The target is a polymerase nucleotidyl transferase domain-containing protein from the Parcubacteria group.

Target sequence: MSQLSKQDKNALDEFKKKLADSSKYDLPNLILFGSKARGNARKNSDLDLLIIFKKLTPQKRWLVSDLATEIFLEREIDISPHVYSKKEYEDFLKLQTPFTLSIKKEGITV

Starting minibinder: MEGLTREELIEMLRVIRAARHRNEKELAFAEEMAEAGTEESEETLAFLRGYRAGLRAYERELERLIAEA

Folding the sequences together gives this model.
């Protein structure tokens, strides 16, 4: 069960909206993971967010980094993005590392 | 950078340090996952390392400016 405050939800909503406005032809899938997804986050824990585009470009990587900084400046919420293409993400899932297994078990599509 | 107050420089430093924290976390994750060795993993690592270098340079410049203010 996720552990998202009202402030976390508001920051995520703004992040998603701005990301969608700038990437309307390749809307990414967003997966919350880490301590906020597990429900054992400490105060001020980051929002760990897996962001999956169908195709990834340098422009999309910069967009995500810029938006994370903008949200931090405006709302004091740290969104820690992890940006991958769909192909790269599917290849990662095949590795069955502790991380990929935790995403499968605890990841929350947001 | 010229014309910024000391307070503005300190706020910029705080924002850059937060960005550095996010970047280091993302890079550590990407390095662990890059053991798959895909071409896309190399592009991800190259981007994150370049961003790290830029953030480190910007942090050093801000620290210098604050020290001189």
């Amino acid at each position: 069960m996720s552990q998202l405050s009202k402030q976390d939800k508001n920051a995520l909503d703004e992040f998603k909206k701005k990301l969608a406005d700038s990437s309307k032809y390749d809307l990414p899938n967003l997966i919350l993971f880490g301590s906020k997804a597990r429900g054992n986050a400490r105060k001020n824990s980051d929002l760990d967010l897996l962001i999956i585009f169908k195709k990834l470009t340098p422009q999309k990587r910069w967009l995500v980094s810029d938006l994370a900084t903008e949200i931090f400046l405006e709302r004091e919420i740290d969104i820690s993005p992890h940006v991958y293409s769909k192909k790269e993400y599917e290849d990662f899932l095949k590795l069955q590392t502790p991380f990929t297994l935790s995403i499968k078990k605890e990841g929350i599509t947001v | 950078m010229e014309g910024l107050t000391r307070e503005e420089l300190i706020e910029m430093l705080r924002v850059i340090r937060a960005a550095r924290h996010r970047n280091e976390k993302e890079l550590a994750f990407a390095e662990e996952m890059a053991e798959a060795g895909t071409e896309e993993s190399e592009e991800t690592l190259a981007f994150l390392r370049g961003y790290r270098a830029g953030l480190r340079a910007y942090e050093r410049e801000l620290e210098r400016l604050i020290a001189e203010a």

All structures and binding effects here come from computational prediction, not from measurement.

The first mutant changes the binder's arginine 14 to tryptophan and phenylalanine 47 to asparagine, and predicted binding is greatly reduced. In the starting design, Arg14 lies against the target's Phe72 and forms a salt bridge with its Glu76, while Phe47, on the second helix, rests on the target's Arg61 and Trp62. The mutant cannot be placed reliably on the target. Losing the ring beside Trp62 is a plausible cause, but the bulky new tryptophan could also contribute.

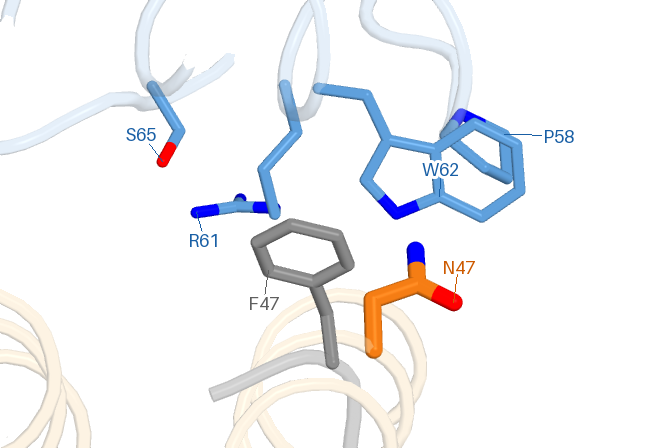
Phenylalanine 47 to asparagine near the target's Pro58, Arg61, Trp62 and Ser65, with the old side chain gray, the new one orange and target residues blue. Dashes in these pictures mark polar contacts in a single prediction; the discussion ignores those that don't recur across predictions.

Changing phenylalanine 29 to glutamate and threonine 44 to glutamine is expected to hurt badly. The binder's Phe29 sits among the target's Phe33, His82, Tyr84 and Phe99, and its Thr44 hydrogen bonds to the target's Arg61 and Glu88. No dependable complex emerges. Burying a carboxylate among aromatic rings is usually costly, and glutamine may be too long to reproduce the threonine's bonds.

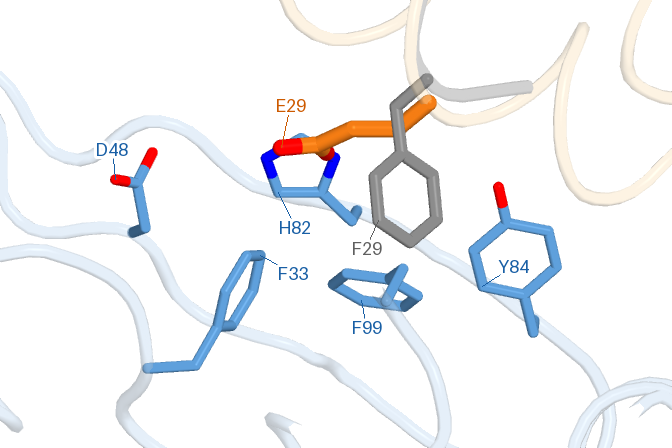
Phenylalanine 29 to glutamate, with the mutant laid onto the earlier pose, near the target's Phe33, His82, Tyr84 and Phe99.

With arginine 22 to glutamine and phenylalanine 29 to tyrosine, the design is expected to be a much weaker binder. Its Arg22 had touched the target's Ala68, hydrogen bonded to Thr69 and paired with Asp78. The mutant's placement is too uncertain to show what replaces these contacts. Tyrosine adds only a hydroxyl, but that may be unwelcome in the largely nonpolar pocket around binder position 29.

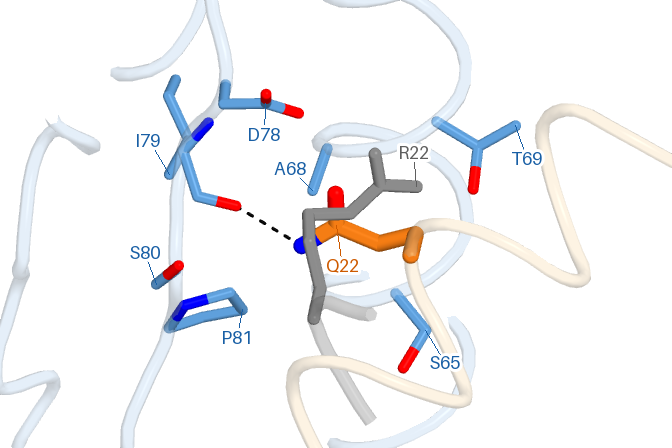
Arginine 22 to glutamine near the target's Ala68, Thr69 and Asp78.

Arginine 14 to isoleucine, paired with glutamate 40 to glutamine, leaves predicted binding essentially unchanged. The binder's Ile14 keeps the contact with the target's Phe72 but cannot form the salt bridge. In the binder's loop, Glu40 had hydrogen bonded to the target's Ser85 and the backbone of Glu88, while sitting close to the negative charge of Glu88. Gln40 only brushes Tyr84 and Glu88, so lost bonds and relieved repulsion may roughly cancel.

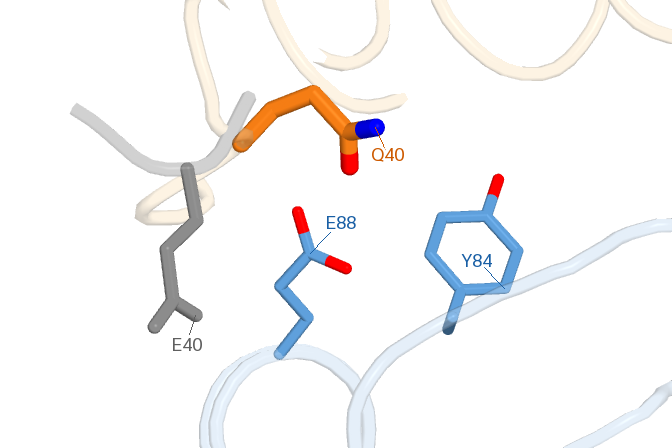
Glutamate 40 to glutamine near the target's Tyr84 and Glu88, with the old binder laid onto the new pose.

The next mutant takes arginine 14 to serine and glutamate 40 to alanine, with little effect on predicted binding. These small side chains hardly reach the target's Phe72 and Glu88, respectively, although the binder's Thr38 gains a contact with the target's Leu95. Neither original side chain appears essential in the starting design.

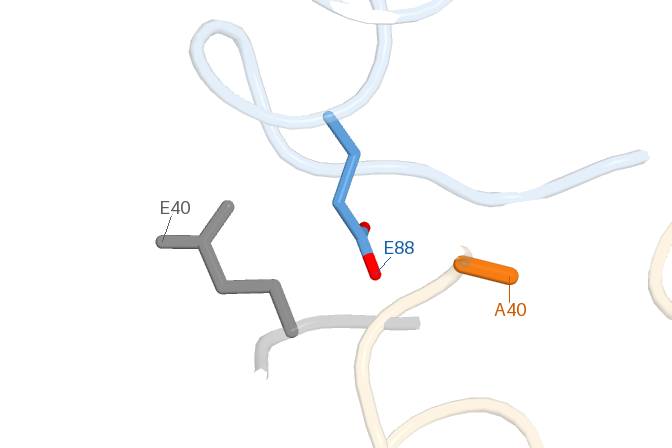
Glutamate 40 to alanine near the target's Glu88, with the old binder laid onto the new pose.

Changing lysine 25 to alanine and glutamate 40 to lysine is expected to make no real difference. The binder gives up the salt bridges from Lys25 to the target's Asp46 and Asp48, and its Lys40 finds no lasting partner. Exposed salt bridges often contribute little because water competes for both charges, which may explain this tolerance.

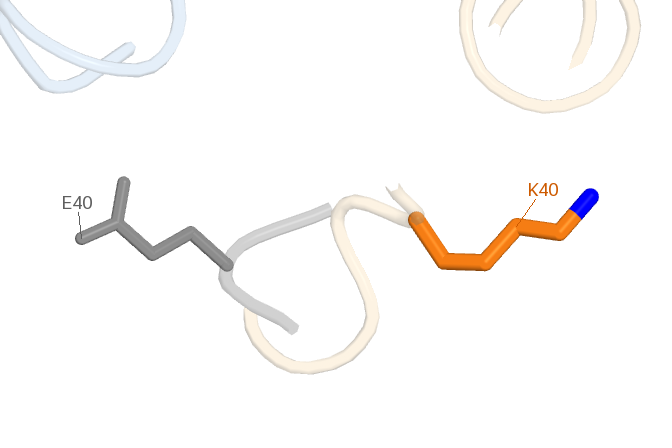
Glutamate 40 to lysine, with the old binder laid onto the new pose and no target residue close enough to draw.

When histidine 21 goes to tyrosine and methionine 33 to glutamine, predicted binding falls sharply. The binder's His21 had hydrogen bonded to the target's Asp46, whereas Tyr21 just grazes Asp78. Its Met33 had nestled against the target's Phe92, Phe99 and Thr100, whereas Gln33 scarcely meets Phe99. The whole binder shifts, and its Arg14 loses its contacts. Glutamine is close to methionine in size, so its polarity is the likelier problem at that position, though the two changes are not separated.

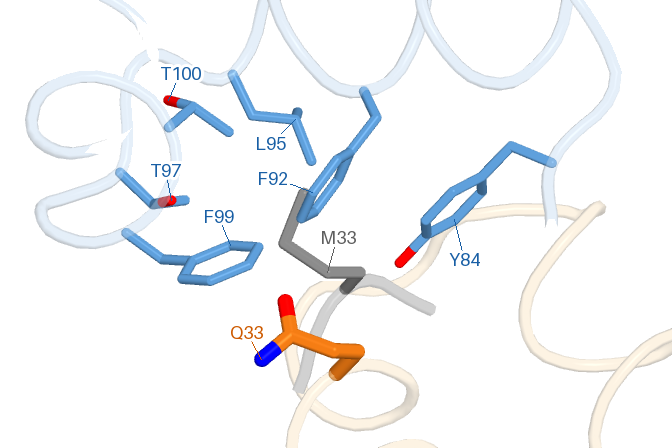
Methionine 33 to glutamine near the target's Phe92, Leu95, Phe99 and Thr100.

Threonine 38 to serine together with glutamate 40 to aspartate improves predicted binding, and this mutant becomes the current lead. The binder's Thr38 was only loosely near the target's Asp91, but Ser38 settles against Phe92. Asp40 gives up the glutamate's hydrogen bonds and forms a salt bridge with the target's Lys87, trading an unfavorable neighbor, Glu88, for another, Asp91. The shorter acid may reach a better partner, or the smaller serine may let the loop sit closer.

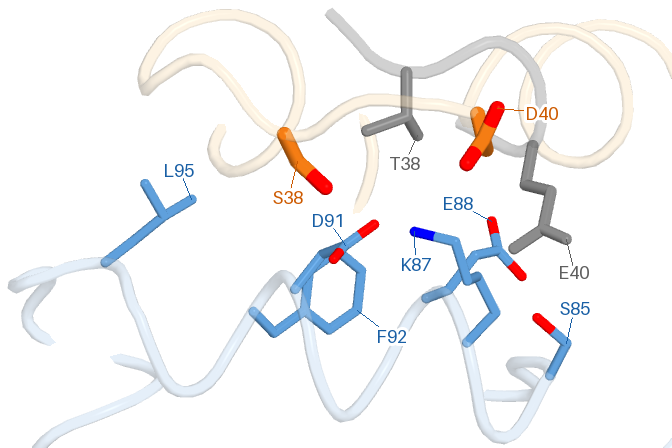
Glutamate 40 to aspartate and threonine 38 to serine near the target's Lys87, Glu88, Asp91 and Phe92.

On this lead, phenylalanine 47 to asparagine and tyrosine 51 to leucine are expected to hurt. Both binder rings had leaned on the target's Trp62. Asn47 keeps only the contact with Arg61, and Leu51 makes no more than a glancing contact with Ser65. Leaving the broad face of the tryptophan uncovered probably outweighs a new salt bridge between the binder's Glu26 and the target's Arg61.

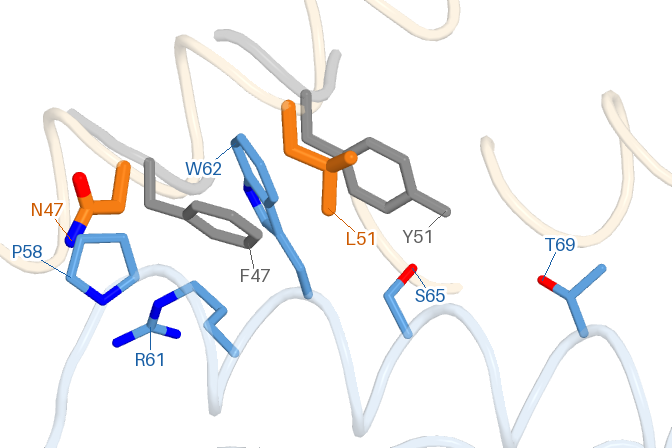
Phenylalanine 47 to asparagine and tyrosine 51 to leucine near the target's Arg61, Trp62 and Ser65.

A mutant with phenylalanine 29 to methionine and alanine 30 to serine is expected to be a stronger binder, and both changes are kept in the new lead. The binder's Met29 loses the target's Phe33 but still lies against His82 and Phe99. Unlike the glutamate and tyrosine tried here, it brings no charge or hydroxyl into the pocket. Next to it, Ser30 turns a marginal contact with the target's Tyr84 into a hydrogen bond, and the binder's Ser41 gains a side-chain bond to the target's Glu88. Either change could account for the gain.

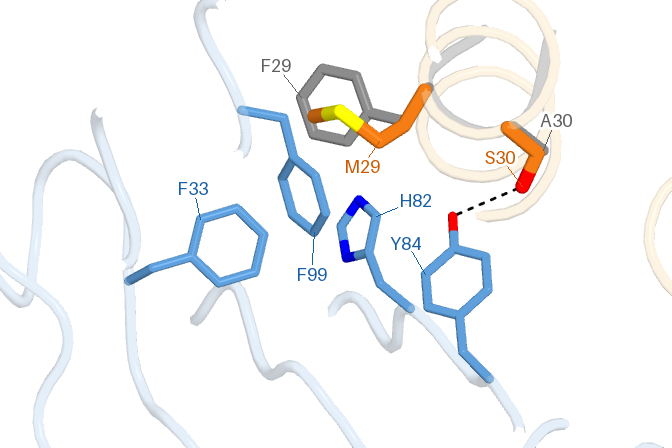
Phenylalanine 29 to methionine and alanine 30 to serine near the target's Phe33, His82, Tyr84 and Phe99.

Changing both glutamate 39 and aspartate 40 to glycine leaves predicted binding about where it was. The binder's Glu39 had little contact to lose, but Gly40 forfeits the salt bridge to the target's Lys87. Removing two acids near the target's Glu88 and Asp91 may compensate. The salt bridge is evidently not indispensable, and the lead stays as it is.

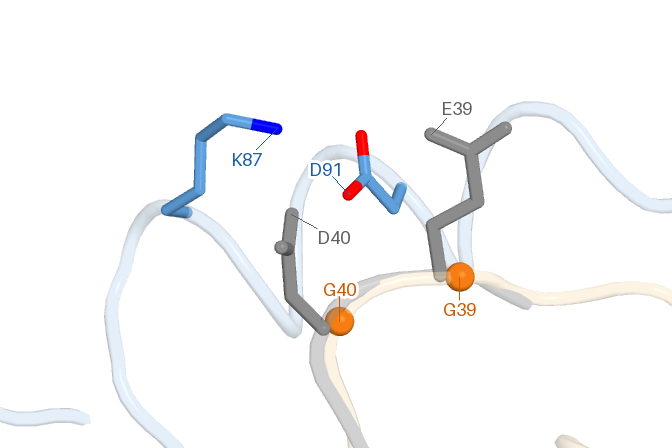
Aspartate 40 to glycine and glutamate 39 to glycine near the target's Lys87 and Asp91.

Arginine 22 to tyrosine, with glutamate 43 to aspartate, is expected to weaken binding greatly. The binder's Tyr22 hydrogen bonds to the target's Asp78 and touches Ser80, but loses the arginine's contacts with Ala68 and Thr69 and its charge pairing. Binder position 43 stays on the fringe of the target's Arg61, and the bond from the binder's Ser41 to the target's Glu88 disappears. The rigid ring may fit poorly, although aspartate, a poorer helix former than glutamate, could also unsettle the second helix.

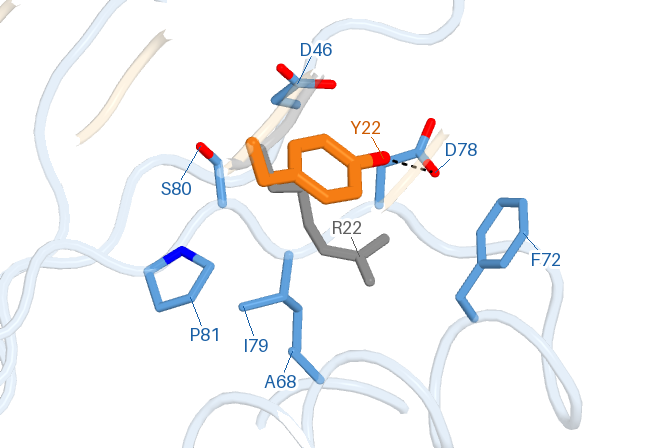
Arginine 22 to tyrosine near the target's Ala68, Asp78 and Ser80.

For arginine 22 to asparagine and serine 38 to lysine, predicted binding is again much reduced. The mutant has no trustworthy bound arrangement, so its new contacts are unknown. The binder's Arg22 had spanned the target's Ala68, Thr69, Asp78 and Ser80, but the loop change is also a suspect, since it puts a long, charged side chain where Ser38 fitted against the target's Phe92.

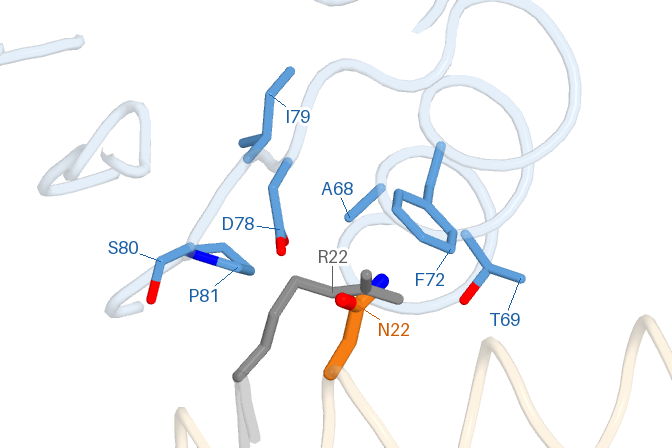
Arginine 22 to asparagine near the target's Ala68, Thr69, Asp78 and Ser80.

Valine 15 to glycine and tyrosine 51 to arginine are together expected to help, and the mutant takes over as the current lead. The binder's Arg51 still lies along the target's Trp62 and adds a hydrogen bond to the backbone of Arg61. Arginine's flat, charged end suits an aromatic face, something leucine could not offer here. Gly15 gives up most of the valine's contact with the target's Phe72 and Leu73, perhaps letting the first helix resettle. The binder's Arg14 now reaches Leu73 and its Arg22 bonds to the backbone of the target's Ser65, while both arginines lose their salt bridges.

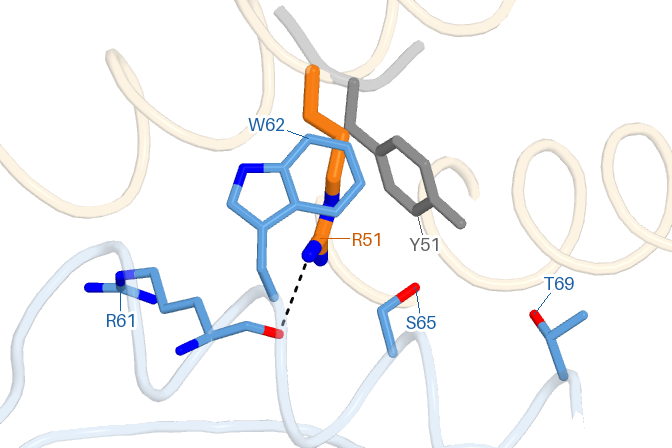
Tyrosine 51 to arginine near the target's Arg61, Trp62, Ser65 and Thr69.

Changing glutamate 11 to tyrosine and phenylalanine 47 to methionine gives what is expected to be a weaker binder. Its Tyr11 touches the target's Leu73 just as the glutamate did. Met47, however, keeps only the target's Arg61, losing Pro58 and Trp62, and the binder's Ser41 again loses its bond to the target's Glu88. The missing ring is the likelier cause: methionine is accepted at position 29, but seems a poor substitute here.

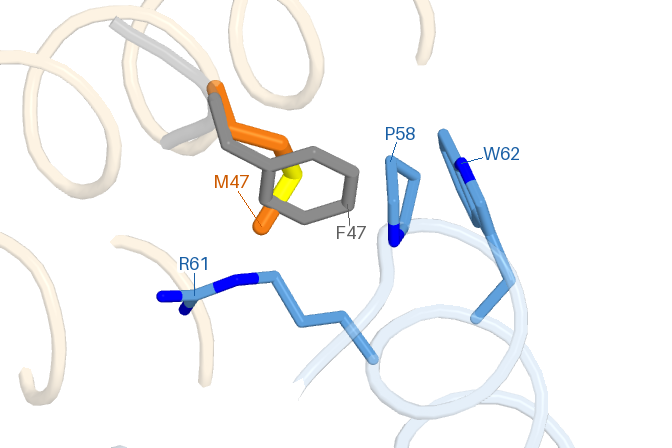
Phenylalanine 47 to methionine near the target's Pro58, Arg61 and Trp62.

Predicted binding holds steady with alanine 18 to glutamine and phenylalanine 47 to tyrosine, so the lead is retained. The binder's Gln18 stays against the target's Phe72 and adds a hydrogen bond to Asp78, with no net benefit. Its Tyr47 loses the target's Pro58 but preserves the contacts with Arg61 and Trp62, supporting the idea that this position needs an aromatic ring.

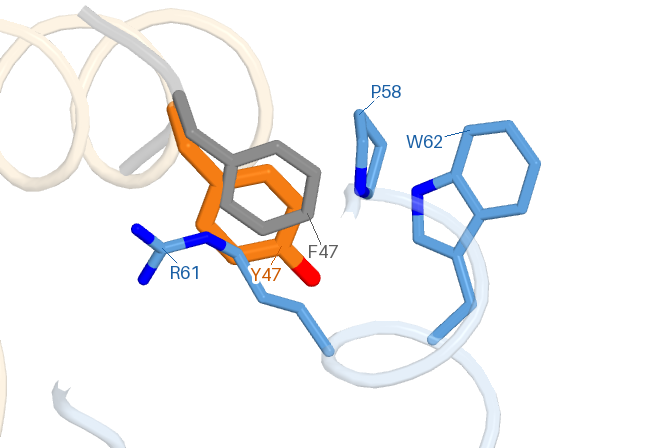
Phenylalanine 47 to tyrosine near the target's Pro58, Arg61 and Trp62.

Arginine 14 to methionine combined with phenylalanine 47 to methionine is expected to hurt severely. The binder's Met14 only skims the target's Phe72 and Leu73. Its Met47 touches the target's Pro58 and Arg61 but misses Trp62, and its Arg51 comes away from Trp62 as well. Position 14 tolerated substitution earlier, so the uncovered tryptophan is probably central, perhaps made worse by a looser hold at the other end of the interface.

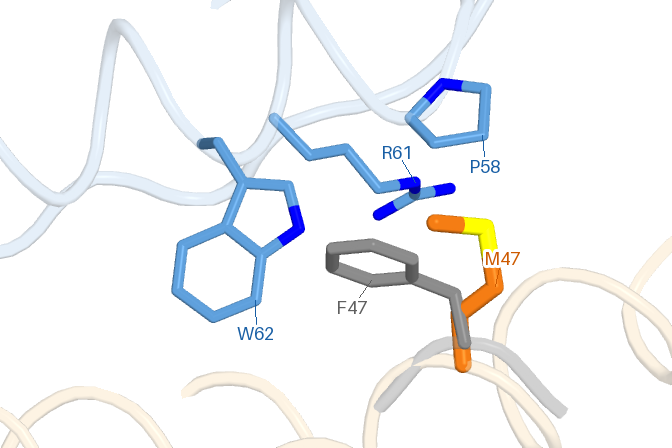
Phenylalanine 47 to methionine near the target's Pro58, Arg61 and Trp62.

With arginine 22 to asparagine and aspartate 40 to asparagine, predicted binding is about the same, and neither change is carried forward. The binder's Asn22 leaves the target's Ser65, Ala68 and Thr69, instead hydrogen bonding to Asp78 and the backbone of Ile79 and touching Ser80 and Pro81. Its Asn40 swaps the salt bridge with the target's Lys87 for a hydrogen bond to Asp91. Arginine is therefore not essential at position 22 in this lead. That casts more suspicion on Lys38 in the earlier Asn22 mutant, although the surrounding sequence has since changed.

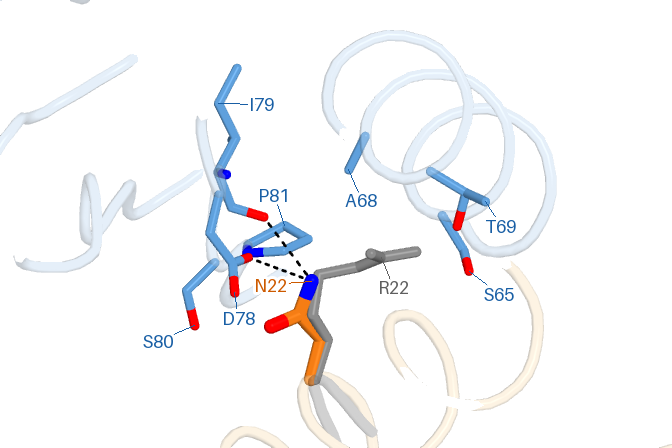
Arginine 22 to asparagine near the target's Thr69, Asp78, Ile79, Ser80 and Pro81.

The best design overall carries valine 15 to glycine, phenylalanine 29 to methionine, alanine 30 to serine, threonine 38 to serine, glutamate 40 to aspartate and tyrosine 51 to arginine. It is expected to be a much stronger binder than the starting design, and its interface is modelled with confidence.

Final sequence: MEGLTREELIEMLRGIRAARHRNEKELAMSEEMAEAGSEDSEETLAFLRGRRAGLRAYERELERLIAEA

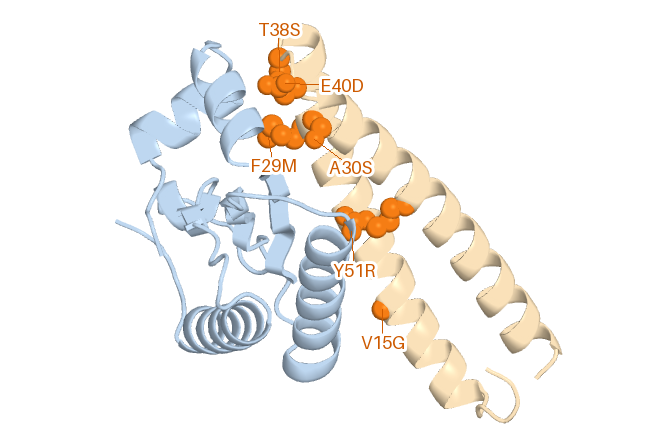
The final complex, with the target pale blue, the binder pale orange and side chains that differ from the start shown as orange spheres.

Because the changes came in pairs, what this target wants at each position is an inference. The predictions favor nonpolar side chains at binder positions 29 and 33, with methionine serving at both, against the target surface formed by His82, Phe92 and Phe99. Beside them, they favor a serine at 30 that can bond to the target's Tyr84. The target's Trp62 is best covered by an aromatic ring at binder position 47 together with an arginine at 51.

Around these anchors, the predictions favor small residues at binder positions 15 and 38 and a hydrogen-bonding side chain at 22, with arginine the safest choice. The binder's Thr44, bonded to the target's Arg61 and Glu88, remains in every lead. Position 40 accepts many side chains, and the salt bridges from 14 and 25 appear dispensable. The changes to avoid are polar groups at 29 or 33, loss of the ring at 47 and, less certainly, a long charged residue at 38.